Side-chain changes in a minibinder against a Flavobacteriaceae DUF7793 domain-containing protein

An exposed strand beside a helix poses a mixed chemical problem: backbone groups need hydrogen-bond partners, while charged and nonpolar side chains lie close together. The DUF7793 domain-containing protein from Flavobacteriaceae presented such a site to a 64-residue minibinder. Every structure and outcome was computed, with nothing measured in a laboratory.

Target sequence: MIKRAQNNFAEVWIENDILYFVYAPLENLSLKIAKNLLKLRLSIQNNKGYPILCDLREVIQADKEAMDYLAKEGSVQATAVALLVQYPHTKSTAQFYLSTSIPKVDTEVFEDKLKALEFLSNYPVKN

Starting binder: MIYEITNVRADDDDNFFVDLRDSDGDEISIKYPRKGEASDEDDAIQDLIDEGLVDEEDARPFFN

The binder's third strand paired with the backbone of target R4 and Q6, and binder D22, D24 and D26 formed salt bridges with K39 on the target helix. Each mutant was made from, and compared with, the best design so far, called the baseline.

(1) The change was I to F at position 30, in the third strand, where isoleucine lay against target K3 and A5. The predicted outcome was essentially no change in affinity, and the baseline stood. F30 kept both contacts and also reached target S43 and I44, without evident benefit.

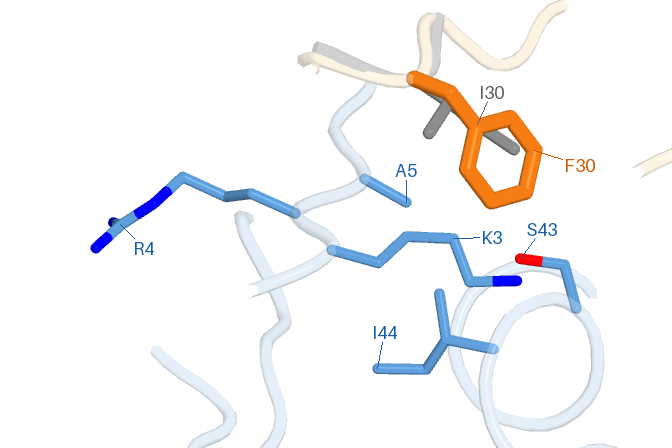
I to F at position 30, with the old side chain gray, the new one orange and target K3, R4, A5, S43 and I44 blue. These views use one predicted model apiece and draw its polar contacts as dashes; the text counts only contacts that most of the models share.

(2) I to F at position 30 was combined with K to V at position 31, whose backbone had bonded to that of target R4. Predicted affinity turned out higher, and both changes entered the baseline. V31 kept the bond and rested against target R4 and Q6, F30 touched target K3, A5 and S43, and binder L53 left S43. Since F30 alone had been neutral, the change at 31 appeared decisive in this setting, perhaps by removing an unpaired positive charge near target R4.

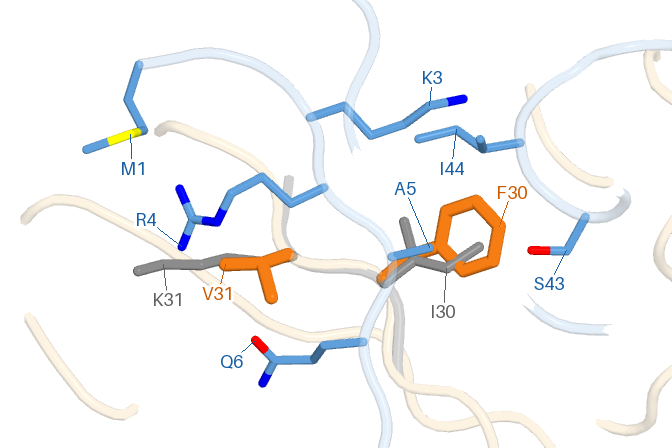
I to F at position 30 and K to V at position 31, with target K3, R4, A5, Q6 and S43.

(3) D to E at position 22 lengthened a second-strand residue that formed a salt bridge with target K39. With this change, modelled binding weakened greatly, and D22 was retained. E22 still bridged to K39, but binder Y32 and P33 lost their contacts with target M1, I2 and K3. The extra methylene may have shifted the binder, at a cost that new contacts with target N36 and I44 did not repay.

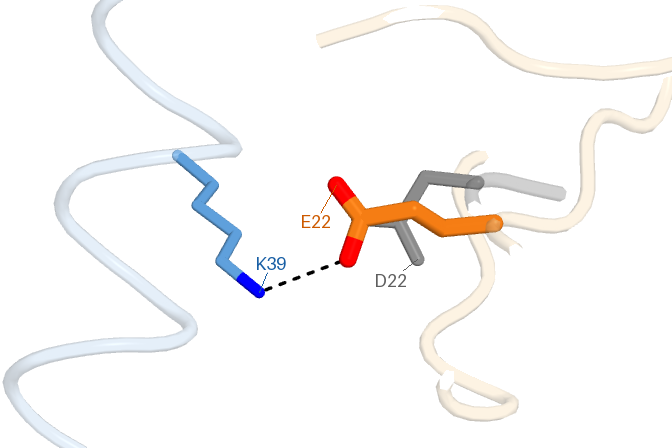
D to E at position 22, with target K39.

(4) This mutant carried D to T at position 24, a loop partner of target K39, and V to A at position 31, which touched target R4 and Q6. The prediction was for similar affinity, and neither change was kept. T24 replaced the salt bridge to K39 with a hydrogen bond, and A31 retained only the backbone bond. The lost interactions may have been dispensable, or offset by new contacts of binder F17 and L53 with target Q6 and S43.

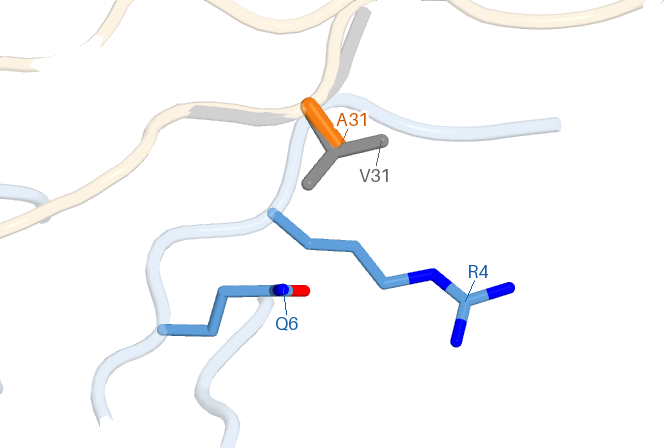
V to A at position 31, with target R4 and Q6.

(5) F to E at position 30 replaced the ring that covered target K3, A5 and S43. Computed affinity turned out far lower, and F30 stayed. The mutant could not be placed reliably on the target. A likely cause was the cost of burying a carboxylate where a nonpolar side chain had sat.

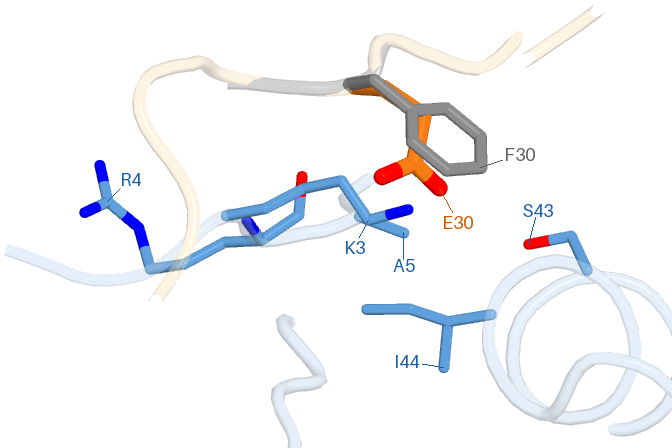
F to E at position 30, overlaid on the baseline pose with target K3, R4, A5, S43 and I44.

(6) D to Q at position 14 altered a loop residue with no lasting target contact. Binding was predicted to stay about the same, and the baseline was kept. Q14 also found no partner, so the position probably lay too far from the interface to matter.

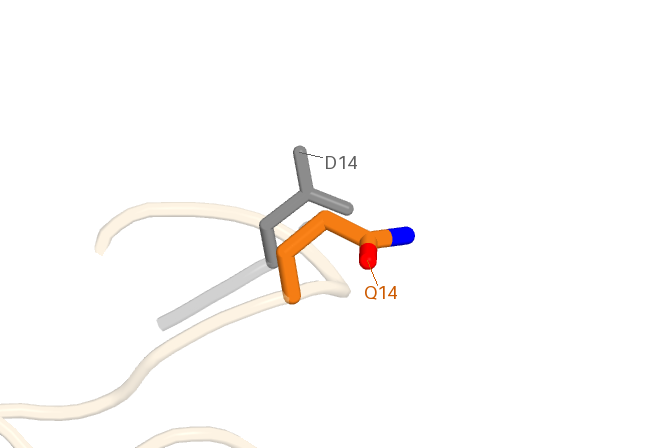
D to Q at position 14, with no target residue near enough to draw.

(7) F to Q at position 30 put a neutral amide in place of the ring against target K3, A5 and S43. The predicted outcome was a large loss of affinity, and the change was dropped. Q30 only grazed target R4 and A5. Binder I28 and V31 picked up A5, but binder M1, Y32 and P33 each lost a contact. Together with mutant 5, this suggested a need for nonpolar bulk here, beyond the mere absence of charge.

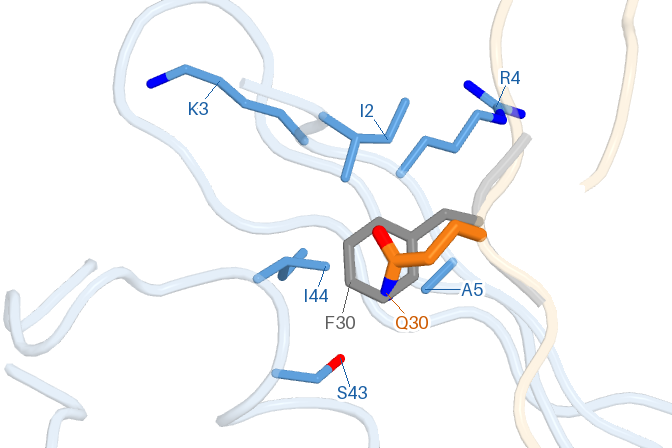
F to Q at position 30, with target K3, R4, A5, S43 and I44.

(8) D to E at position 24 extended the loop carboxylate paired with target K39. Modelled affinity was about unchanged, and D24 remained. E24 preserved the salt bridge, and binder L53 regained target S43. The loop presumably absorbed extra length more easily than the strand at position 22 had.

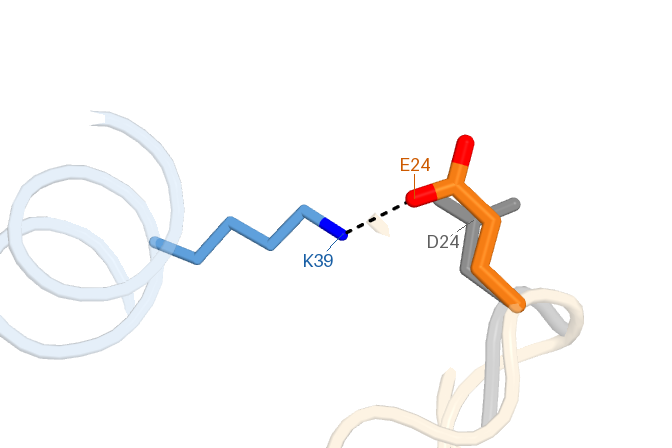
D to E at position 24, with target K39.

(9) I to E at position 28 changed a third-strand residue that leaned on target L40. Binding was predicted to weaken sharply, and the baseline stood. No dependable bound arrangement emerged, so contacts could not be assigned. A charged group was probably a poor partner for the leucine, even with target K39 nearby.

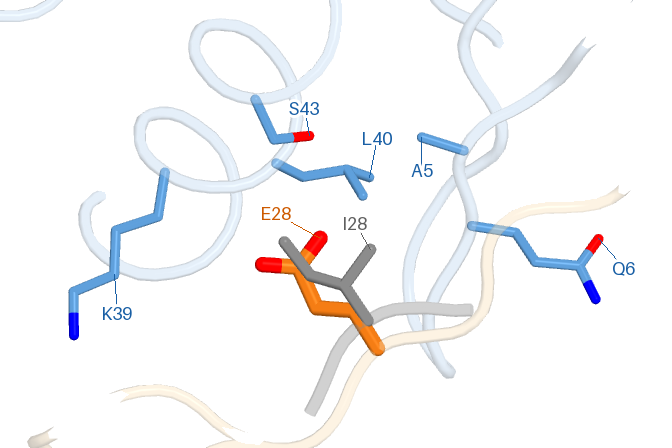
I to E at position 28, overlaid on the baseline pose with target A5, Q6, K39, L40 and S43.

(10) S to Y at position 29 enlarged the residue whose backbone paired with target Q6. The computed outcome was a loss of affinity, and S29 was retained. Y29 kept the pairing and added both packing and a hydrogen bond with Q6, while binder V31 lost Q6 and binder F30 lost target K3. The ring may have made its contacts at its neighbours' expense.

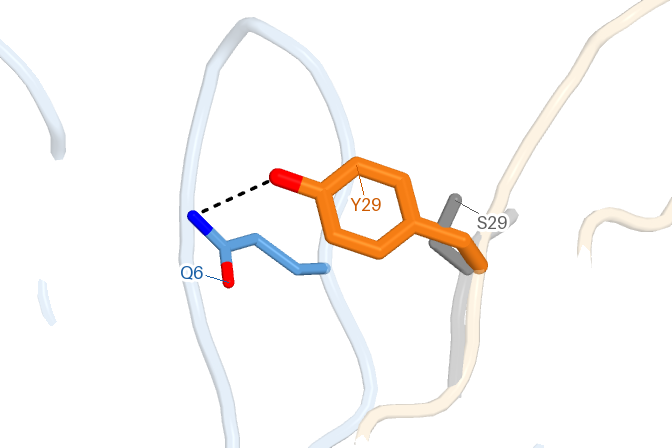
S to Y at position 29, with target Q6.

(11) I to M at position 28 exchanged the branched side chain on target L40 for an unbranched one. Predicted affinity came out higher, and M28 joined the baseline. It touched both L40 and target A5, while binder Y3 gained target S43 and binder D26 gained target N36. Methionine's flexible, nonpolar chain plausibly spanned the gap between the target's strand and helix better.

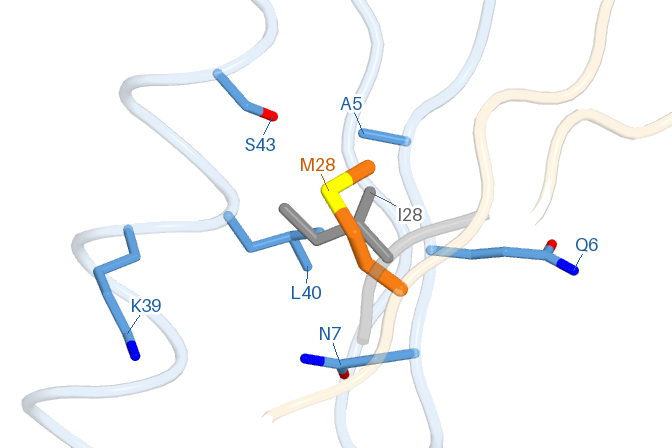
I to M at position 28, with target A5, Q6, N7, K39, L40 and S43.

(12) S to Q at position 29 accompanied V to W at position 31. The old residues paired with the backbone of target Q6 and R4, respectively, and V31 also touched Q6. With both introduced, modelled binding weakened, and neither was kept. Q29 added a hydrogen bond to Q6, and W31 covered R4 and Q6 and bonded to target E11. Binder M28, however, traded target A5 for S43, and binder D26 left target N36. The added bulk may have disturbed the fit, although neither change was isolated.

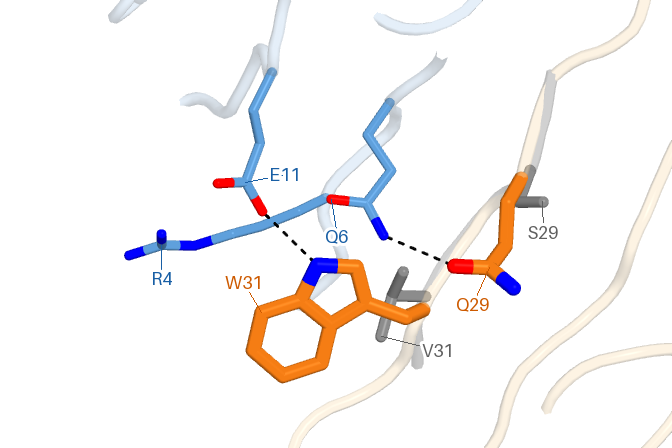
V to W at position 31 and S to Q at position 29, with target R4, Q6 and E11.

(13) V to R at position 31 replaced the valine that touched target Q6 and paired with target R4. No real change in affinity was predicted, and V31 stayed. R31 kept the backbone bond and formed a salt bridge with target E11, but brought its positive charge close to R4. Attraction and repulsion may have roughly cancelled.

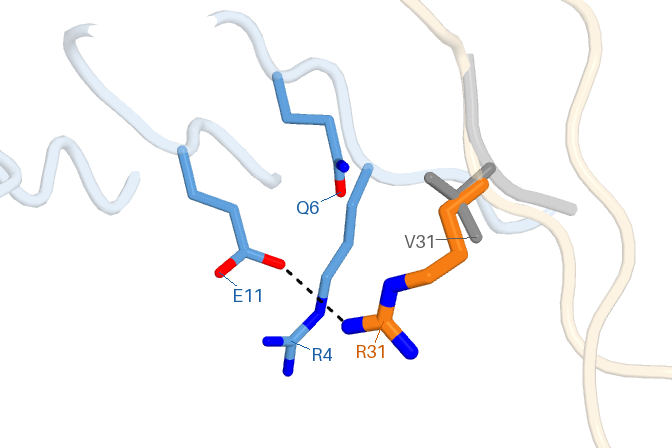
V to R at position 31, with target R4, Q6 and E11.

(14) S to N at position 29, opposite target Q6, was combined with P to V at position 33, which rested on target M1 and I2. Expected affinity turned out far lower, and both were discarded. N29 added packing and a hydrogen bond with Q6, while V33 exchanged proline's packing for a backbone bond to I2. Either the lost packing or the larger residue at 29 could have been responsible.

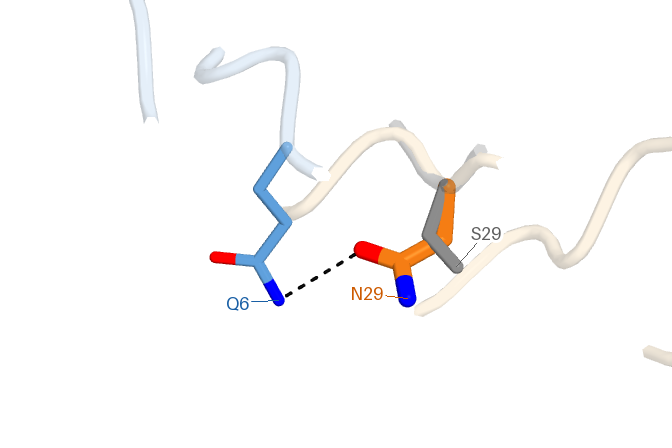
S to N at position 29, with target Q6.

(15) The changes were M to W at position 1, which lay against target K39, and V to E at position 31, beside target R4 and Q6. Binding was predicted to weaken greatly, and the baseline held. W1 still touched K39, and E31 lay against R4 but close to the negative charge of target E11. Binder M28, Y32 and P33 lost target A5, K3 and I2, respectively. Charge repulsion and the bulky indole were both plausible causes and could not be separated.

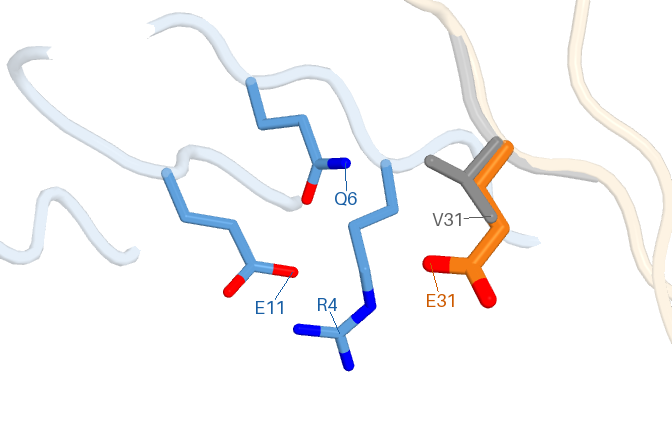
V to E at position 31, with target R4, Q6 and E11.

(16) A to T at position 10, in the first strand, came with R to K at position 34, in a loop. Neither old residue contacted the target consistently. The predicted outcome was little change in affinity, and neither change was adopted. T10 stayed clear, K34 brushed target M1, and binder E37 and D47 engaged target K3. The contacts did not explain why these additions brought no gain.

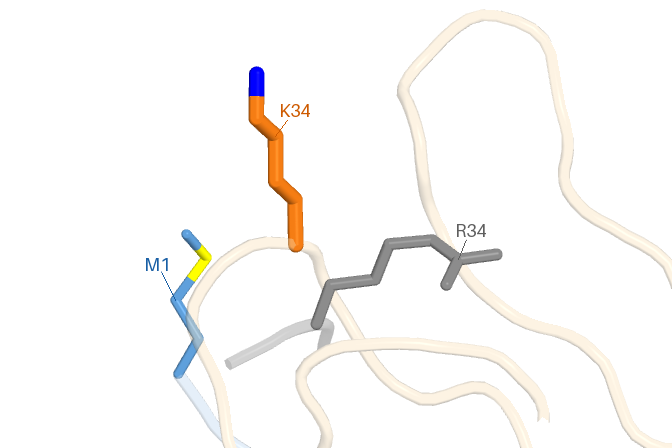
R to K at position 34, with target M1.

(17) F to V at position 17 shrank a second-strand residue that skimmed target Q6, and D to N at position 42 neutralized a helix residue with no regular target contact. Computed affinity turned out about the same, and the baseline was retained. Neither new residue engaged the target, which suggested that both positions were peripheral.

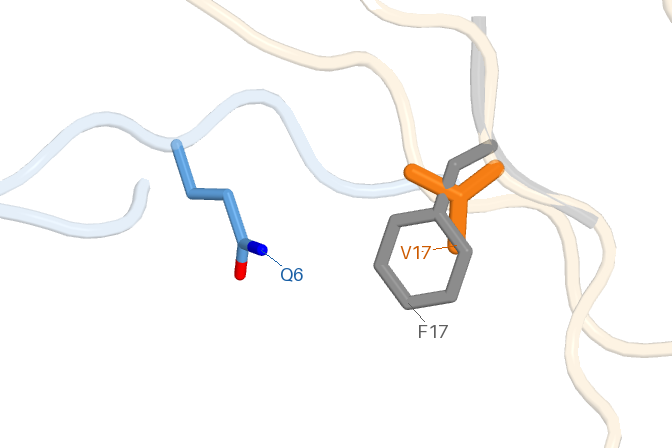
F to V at position 17, with target Q6.

The best design was mutant 11, which carried I to M at position 28, I to F at position 30 and K to V at position 31. It was predicted to bind far better than the starting binder, and its interface was modelled with confidence.

Final binder: MIYEITNVRADDDDNFFVDLRDSDGDEMSFVYPRKGEASDEDDAIQDLIDEGLVDEEDARPFFN

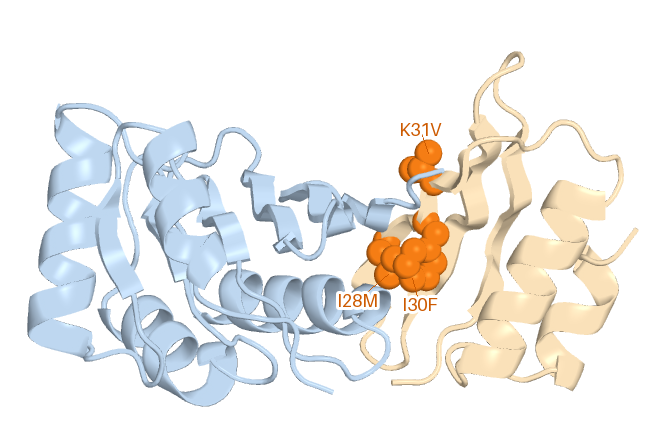
The final complex, with the target pale blue, the binder pale orange and side chains that differ from the start as orange spheres.

Overall, the predictions favored a binder strand paired through positions 29 and 31 with the backbone of target Q6 and R4, with nonpolar side chains at 28 and 30. Methionine did best at 28, reaching target A5 and L40, and phenylalanine or isoleucine suited 30. Serine was preferred at 29, where every larger residue appeared in a poorer mutant despite an extra hydrogen bond, although only tyrosine was tested alone. Position 31 favored valine over lysine and tolerated arginine, as well as alanine in a double mutant.

Around this strand, the favored design kept acidic residues at 22, 24 and 26 facing target K39, with aspartate preferred at 22 and more latitude at 24. Binder Y32, P33 and E51 held the target's first three residues. The predictions argued against glutamate at 22, 28 or 30 and glutamine at 30. They also disfavored, less certainly because the changes came in pairs, tryptophan at 1, tryptophan or glutamate at 31, and valine at 33.